Fitting a minibinder to an AdoMet activation domain-containing protein

A surface that mixes aromatic and aliphatic side chains with hydroxyls and charges poses a chemical problem: a binder must cover the nonpolar groups while leaving the polar ones either wet or paired. The target here, an AdoMet activation domain-containing protein from Cyanophyceae, offers such a surface, formed mostly by helices. All structures and binding effects below are computed estimates that only experiment could confirm.

Target sequence: MEPSTPEPISLRPLAPYEDRLLSALAFFRTQRSRNNQAHHCLSMYLRQSEGRIMAEVGFYARAIGQDPGALLELIYTNPDRAESLIAEWSGSQISQVFEPELSTQSESEIGSPEIGRSGIEPETAP

Starting binder: GLSEAEKRRRLKKLLQKVYEENKGLPRAFLKGVYKNLEEAMKKQGKSEADIRTFQELADEILAQ

Here is the predicted structure of the unmutated complex.
């Protein structure tokens, strides 16, 4: 399977006040280049958000049995595939919750929903 | 079928387990996981009552 490169980003207009703030910031920081300033702002926000982003990637990677780096790359190259894998996990979890009791003699064993493939590793502390 | 009480109990166990396994992570992340589970319920055609029960339990657990 050949990886694909996403389309270059194209952003809809900012709210009017935000758009003015961007112009002012660009005026003072990047010699009036709004595009360069927007790129810097986005880059800075992503770097500041890395921990949160990778925590979520890591959770789903464990849930679907993949390395976090592999899932990060899959989201980039084939987001429909990544979405399908996550939805398969979600669907499996719900299906297990609603699984009917097939044996009438097992009423005393009804305890908790079976979360058989959670894949969640609680020991991933920073 | 499952009784309403049994459905509630199983849903609560699922949501609580996801909560416990992600205790050190931001609340917004947990909300996202719960939203994915809710969407799976909707895609599988679960009743409005079952979805309300899920939402109620999710709110309850997120408040702890």
């Amino acid at each position: 399977m050949e990886p694909s490169t996403p389309e270059p980003i194209s952003l809809r207009p900012l709210a009017p006040y935000e758009d003015r703030l961007l112009s002012a910031l660009a005026f003072f920081r990047t010699q009036r280049s709004r595009n360069n300033q927007a790129h810097h702002c986005l880059s800075m926000y992503l770097r500041q958000s890395e921990g949160r982003i990778m925590a979520e990637v890591g959770f789903y990677a464990r849930a679907i049995g993949q390395d976090p780096g592999a899932l990060l790359e899959l989201i980039y190259t084939n987001p429909d595939r990544a979405e399908s894998l996550i939805a398969e996990w979600s669907g499996s979890q719900i299906s297990q919750v609603f699984e009917p009791e097939l044996s009438t003699q097992s009423e005393s064993e009804i305890g908790s929903p079976e979360i058989g493939r959670s894949g969640i590793e609680p020991e991933t502390a920073p | 079928g499952l009784s309403e009480a049994e459905k509630r109990r199983r849903l609560k166990k699922l949501l609580q387990k996801v909560y416990e396994e992600n205790k050190g992570l931001p609340r917004a992340f947990l909300k996202g996981v719960y939203k994915n589970l809710e969407e799976a319920m909707k895609k599988q055609g679960k009743s409005e009552a079952d979805i309300r029960t899920f939402q109620e339990l999710a709110d309850e657990i997120l408040a702890q």

The binder has three helices. The first lies against target Gln93, Val97 and Phe98, the second runs from target Glu56, Phe59 and Tyr60 across to Trp89 and Ile94, and the third meets target Phe98. Each design makes substitutions in the best sequence so far, called the working design.

The first design makes R9H in helix 1, where binder Arg9 has no lasting contact with the target. Compared with the working design, the variant ranks about equally for predicted binding. His9 finds no partner either, and binder Glu6 is no longer close to the like charge of target Glu101, without evident benefit. Arg9 stays.

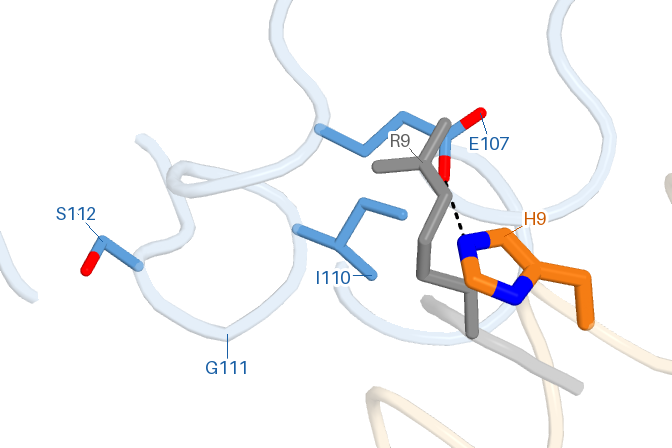
R9H near target Glu107, Ile110, Gly111 and Ser112, with the old side chain gray, the new one orange and target residues blue. Throughout, dashed lines are the polar contacts of just the one model drawn; the description keeps to bonds found in a majority of the models.

L2F and E6I together replace binder Leu2, which rests on target Phe98, and Glu6, which sits near target Glu101. The pair yields a binder predicted to be equivalent. Neither new side chain settles on the target, although binder Val18 now meets target Phe59. Relief of repulsion may offset the lost leucine contact, but the effects cannot be separated. Neither is kept.

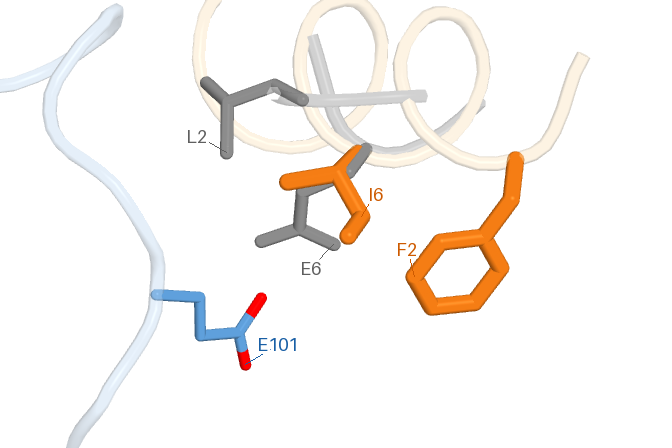
L2F and E6I near target Glu101, with the old binder superimposed on the new pose.

K13E and G24D alter binder Lys13 in helix 1 and Gly24 in the following loop, neither of which engages the target. For this pair, binding is expected to rise. The new carboxylates also lack regular partners, so contacts do not explain the gain, and neither substitution can claim it alone. Both enter the working design.

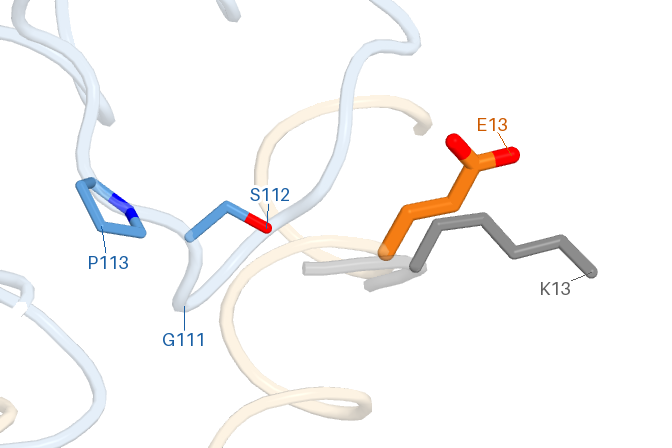
K13E with target Gly111, Ser112 and Pro113.

L2E puts a charge in the binder's N-terminal loop, where Leu2 now touches target Phe98 and Pro100. Afterward, the modelled binder holds on about as tightly as the working design. Glu2 only grazes those residues, while binder Arg10 trades its hydrogen bond to the backbone of target Glu99 for contact with Pro100. The leucine's packing appears dispensable, but with no gain, Leu2 remains.

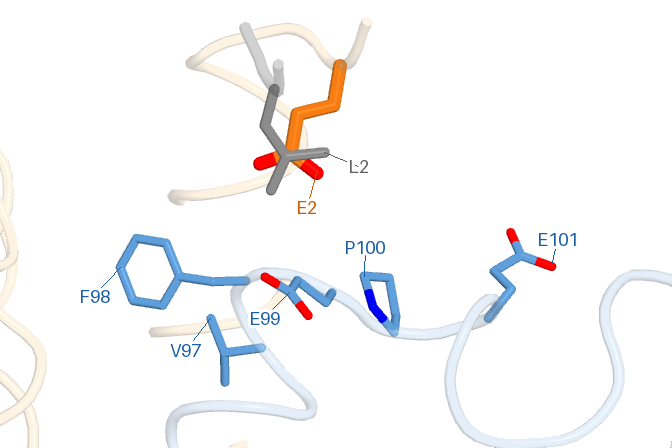
L2E beside target Val97 through Glu101.

E13F replaces binder Glu13, which has no consistent target partner. The variant is predicted to bind about as strongly as the working design. Phe13 is likewise unengaged, suggesting that the earlier gain does not require a negative charge here. Glu13 is retained.

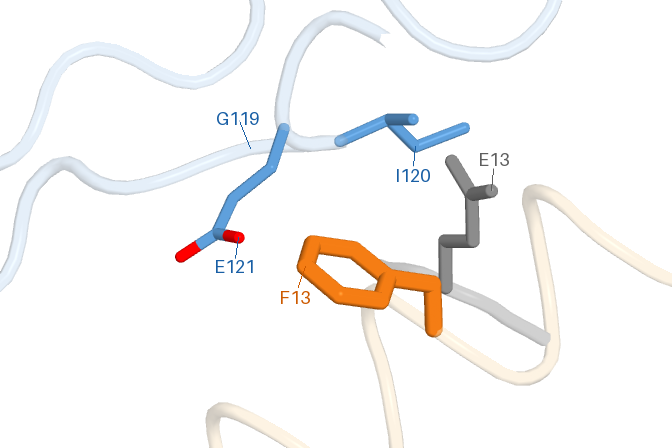
E13F with target Gly119, Ile120 and Glu121.

K46L changes binder Lys46, which leans on target Phe98 from the loop after helix 2. Against the working design, the variant ranks level in computed binding. Leu46 meets the same ring, and binder Leu11 now reaches it too. The lysine's methylene groups probably already supply what leucine offers, and Lys46 stays.

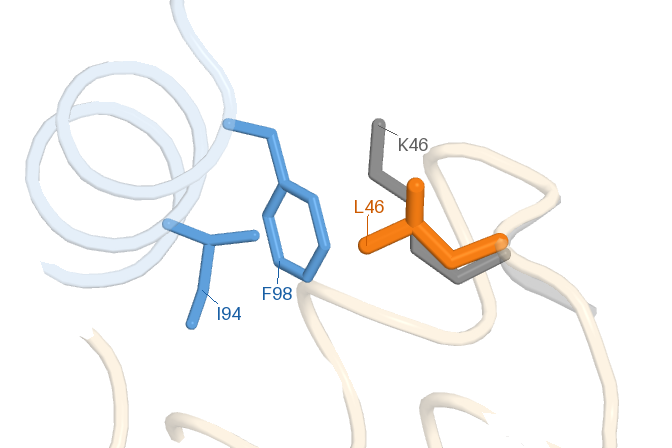
K46L beside target Ile94 and Phe98.

A40E enlarges binder Ala40, which sits against target Ser90 from helix 2. The substitution makes for a poorer predicted binder. Glu40 spreads over target Ser90, Gly91 and Ile94, and binder Asn22 gains a hydrogen bond to target Arg62. The extra contact probably cannot repay the cost of stripping water from a carboxylate that has no positive partner. Ala40 is kept.

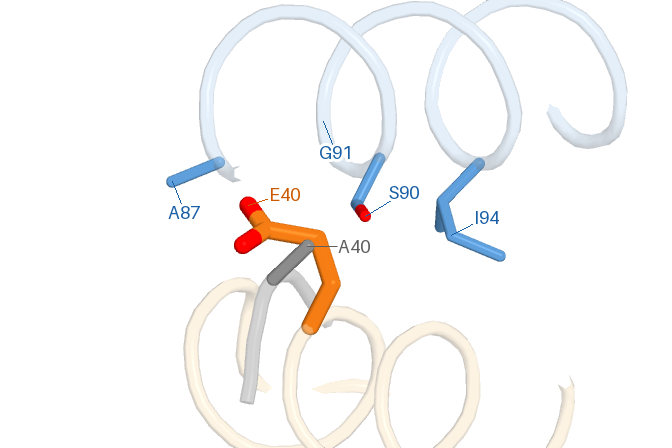
A40E among target Ala87, Ser90, Gly91 and Ile94.

L11R replaces binder Leu11, a helix 1 residue in contact with target Val97. Here binding is expected to fall sharply. Arg11 touches target Val97 and Phe98 and hydrogen-bonds to the Val97 backbone, but the binder shifts. Despite new contacts elsewhere, its Leu2 and Lys7 leave target Phe98, and its Arg10 stops packing against target Val97. A long, charged side chain seems to disrupt this nonpolar junction, and the substitution is dropped.

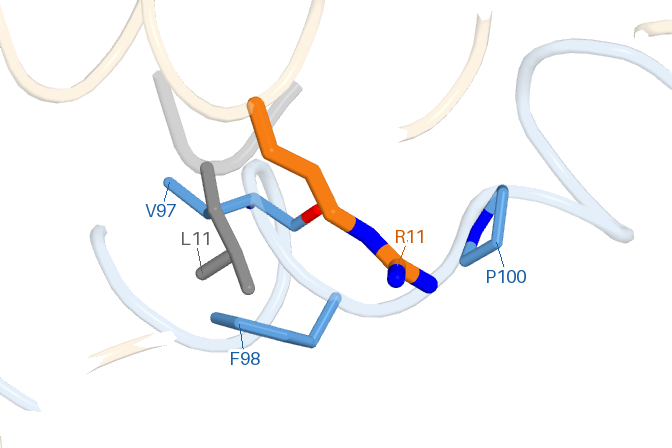
L11R near target Val97, Phe98 and Pro100, with the old binder superimposed on the new pose.

F29K removes the ring of binder Phe29, which spans target Glu56, Phe59 and Tyr60 from helix 2. After this change, the binder is predicted to hold on more loosely. Lys29 forms a salt bridge with target Glu56 but leaves both aromatic residues. An ion pair competing with water is probably worth less than the ring packing it replaces. Phe29 remains.

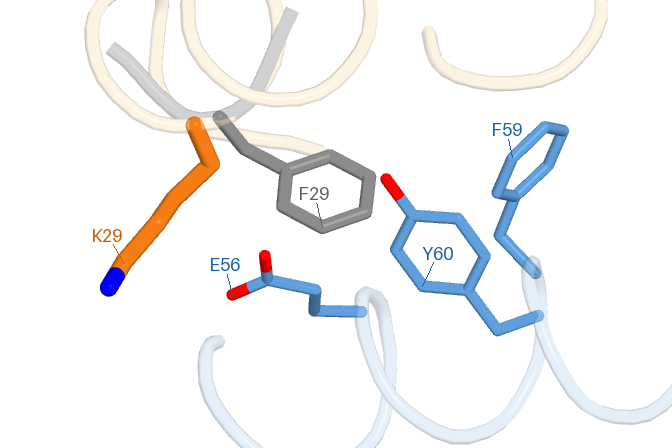
F29K facing target Glu56, Phe59 and Tyr60.

P26S acts on the loop before helix 2, where binder Pro26 touches target Arg52. The variant is computed to bind more strongly than the working design. Ser26 only brushes target Glu56, but neighboring binder Leu25 now reaches target Phe59. Removing proline's backbone constraint may let the loop settle against that ring. P26S joins the working design.

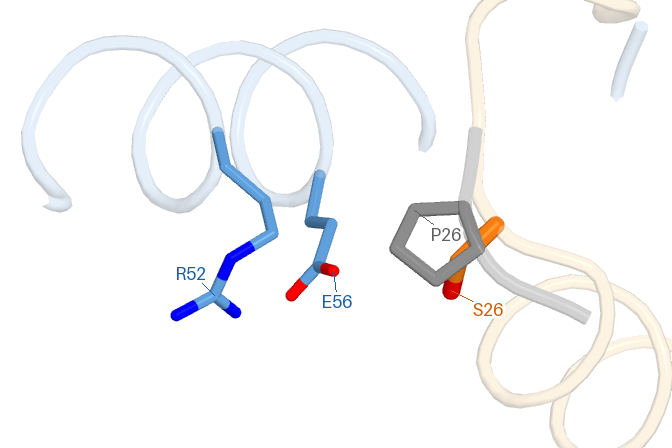
P26S near target Arg52 and Glu56.

K7N shortens binder Lys7, which lies along target Phe98 from helix 1. Set against the working design, the variant ranks about the same for predicted binding. Asn7 keeps that contact as the pose shifts. Binder Leu2 and Arg10 pick up target Pro100, perhaps compensating for losses that include their respective links to target Phe98 and Glu99. Lys7 stays.

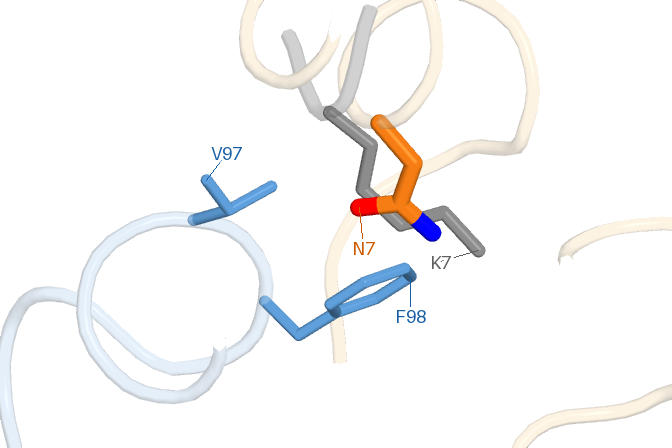
K7N beside target Val97 and Phe98.

E21R and K46Y change binder Glu21, which has no stable target contact, and Lys46, which touches target Phe98. Together they give a poorer predicted binder. Arg21 remains unengaged, while Tyr46 covers target Ile94 and Phe98, and binder Ala40 and Gln44 lose touch with that isoleucine. The ring may displace its neighbors, although the charge reversal could also be responsible. Neither is adopted.

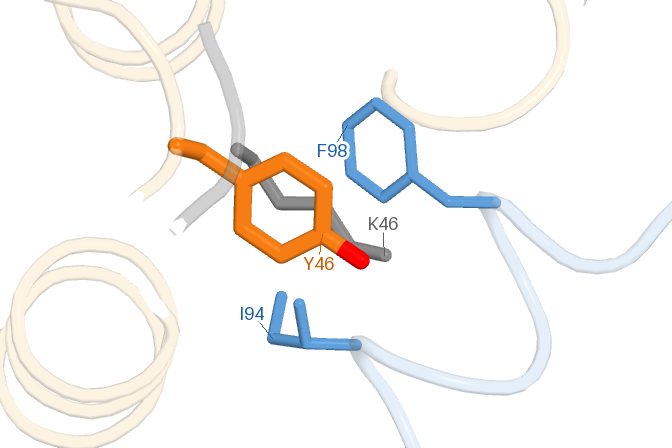
K46Y beside target Ile94 and Phe98.

L2Y returns to binder Leu2 and its contact with target Phe98. Binding is expected to hold steady. Tyr2 extends across target Phe98, Glu99 and Pro100 and hydrogen-bonds to the Glu99 backbone. Contacts made by a presumably mobile chain end may count for little, and the working design is unchanged.

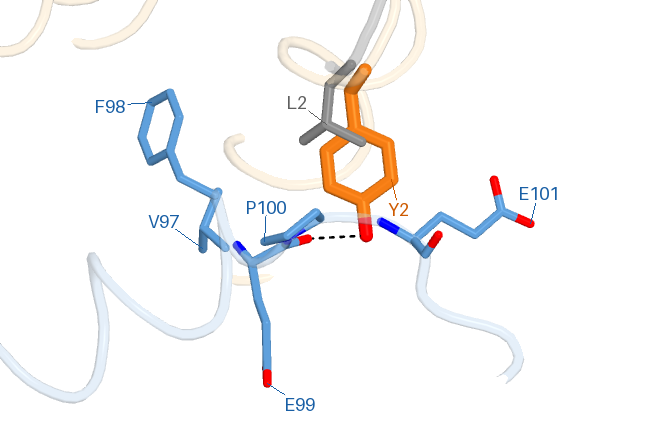
L2Y beside target Val97 through Glu101.

L2M and Y19L replace the same leucine on target Phe98, along with binder Tyr19, which lacks a regular target partner. The modelled binder then holds on about as tightly as before. Met2 keeps the ring contact and Leu19 stays unengaged. Binder Arg10 gains target Pro100 but loses its hydrogen bonds to the target backbone at Val97 and Glu99, which suggests that they are not essential. Neither substitution is kept.

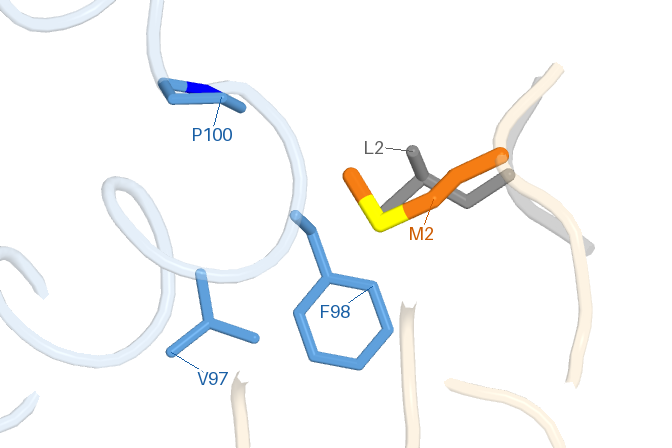
L2M near target Val97, Phe98 and Pro100.

N36M replaces binder Asn36, which hydrogen-bonds to target Tyr60 from helix 2. The variant is predicted to bind less strongly than the working design. Met36 lies against target Tyr60 and Ile86 without that bond, and binder Leu25 slips off target Phe59. Nonpolar contact seems a poor exchange for a well-placed amide, so Asn36 remains.

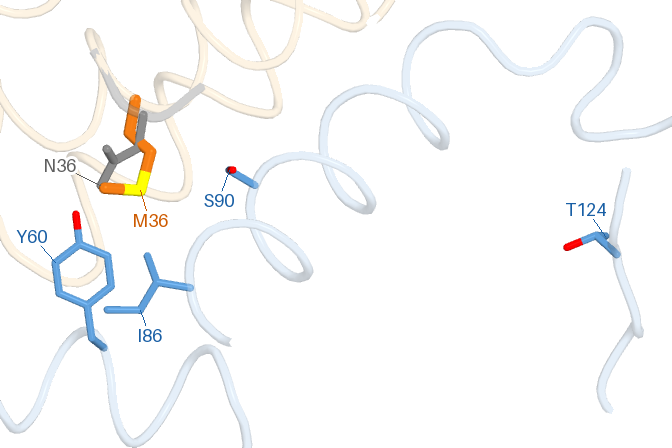
N36M among target Tyr60, Ile86, Ser90 and Thr124.

V33Y and Q44N both fall in helix 2. Binder Val33 touches target Phe59 and Tyr60, while binder Gln44 rests on target Ile94 and hydrogen-bonds to Ser95 and the Gly91 backbone. Compared with the working design, the variant ranks far lower for predicted binding. Tyr33 adds target Trp89, but Asn44 retains only the Ser95 bond, and the pose shifts, with binder Val18 and Leu25 leaving target Phe59. Excess bulk at position 33, insufficient reach at 44, or both may be to blame. Both are discarded.

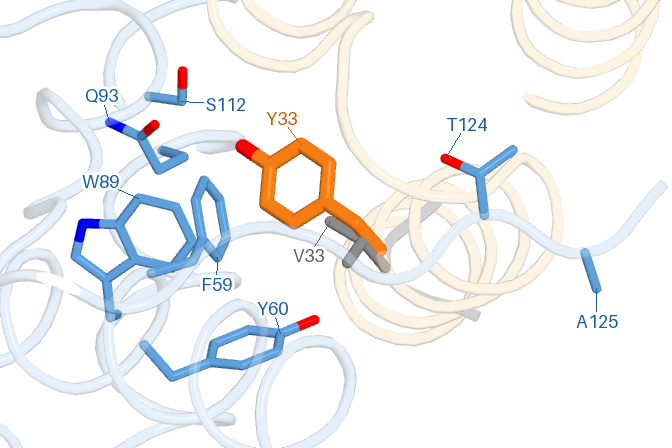
V33Y among target residues including Phe59, Tyr60, Trp89 and Gln93.

V18N and V33P replace binder Val18, which meets target Phe59 from helix 1, and Val33, which meets target Phe59 and Tyr60. The result is a much poorer predicted binder. The new residues keep those partners, but the pose moves and binder Phe29 loses target Tyr60. Proline may distort helix 2, and asparagine may suit the nonpolar ring poorly, though neither effect is isolated. Both valines stay.

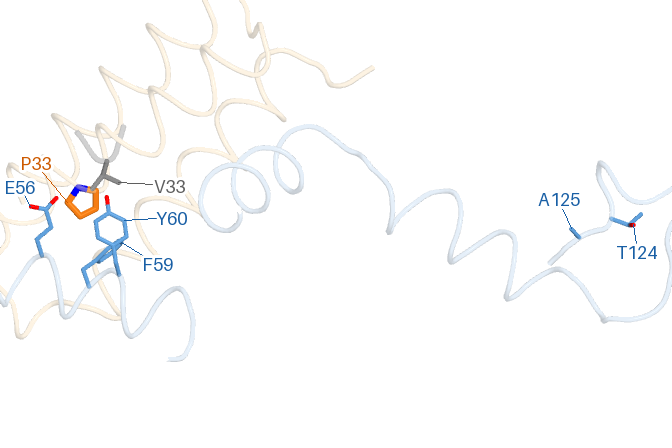
V33P near target residues including Glu56, Phe59 and Tyr60.

The best design overall carries K13E, G24D and P26S. It is predicted to bind better than the starting binder, and its interface is modelled with confidence.

Final binder: GLSEAEKRRRLKELLQKVYEENKDLSRAFLKGVYKNLEEAMKKQGKSEADIRTFQELADEILAQ

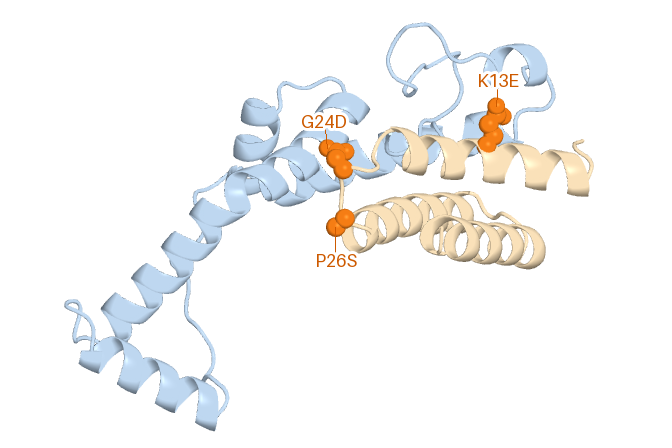
The whole final complex, with the target pale blue, the binder pale orange and the side chains that differ from the start as orange spheres.

The predictions favor a binder that covers two nonpolar patches. Around target Phe59 and Tyr60, they favor an aromatic ring at binder position 29, a hydrogen-bonding amide at 36, and serine over proline at 26, which may help binder Leu25 reach the patch. Around target Ser90, Ile94, Val97 and Phe98, they favor an aliphatic residue at binder position 11 and a small one at 40. Binder Leu37 and Met41 also cover this patch, but are untested. Compact valines at binder positions 18 and 33, glutamine's reach at 44, and the acidic pair at 13 and 24 are supported only by combined substitutions.

Binder positions 2, 7, 9 and 13 tolerate the alternatives tried, and 46 accepts leucine. The predictions argue against charge at 11, 29 or 40 and, less certainly, against tyrosine or proline at 33 and tyrosine at 46. On this surface, an added contact or salt bridge is not enough to improve predicted binding if it disturbs the packing and hydrogen bonds already in place.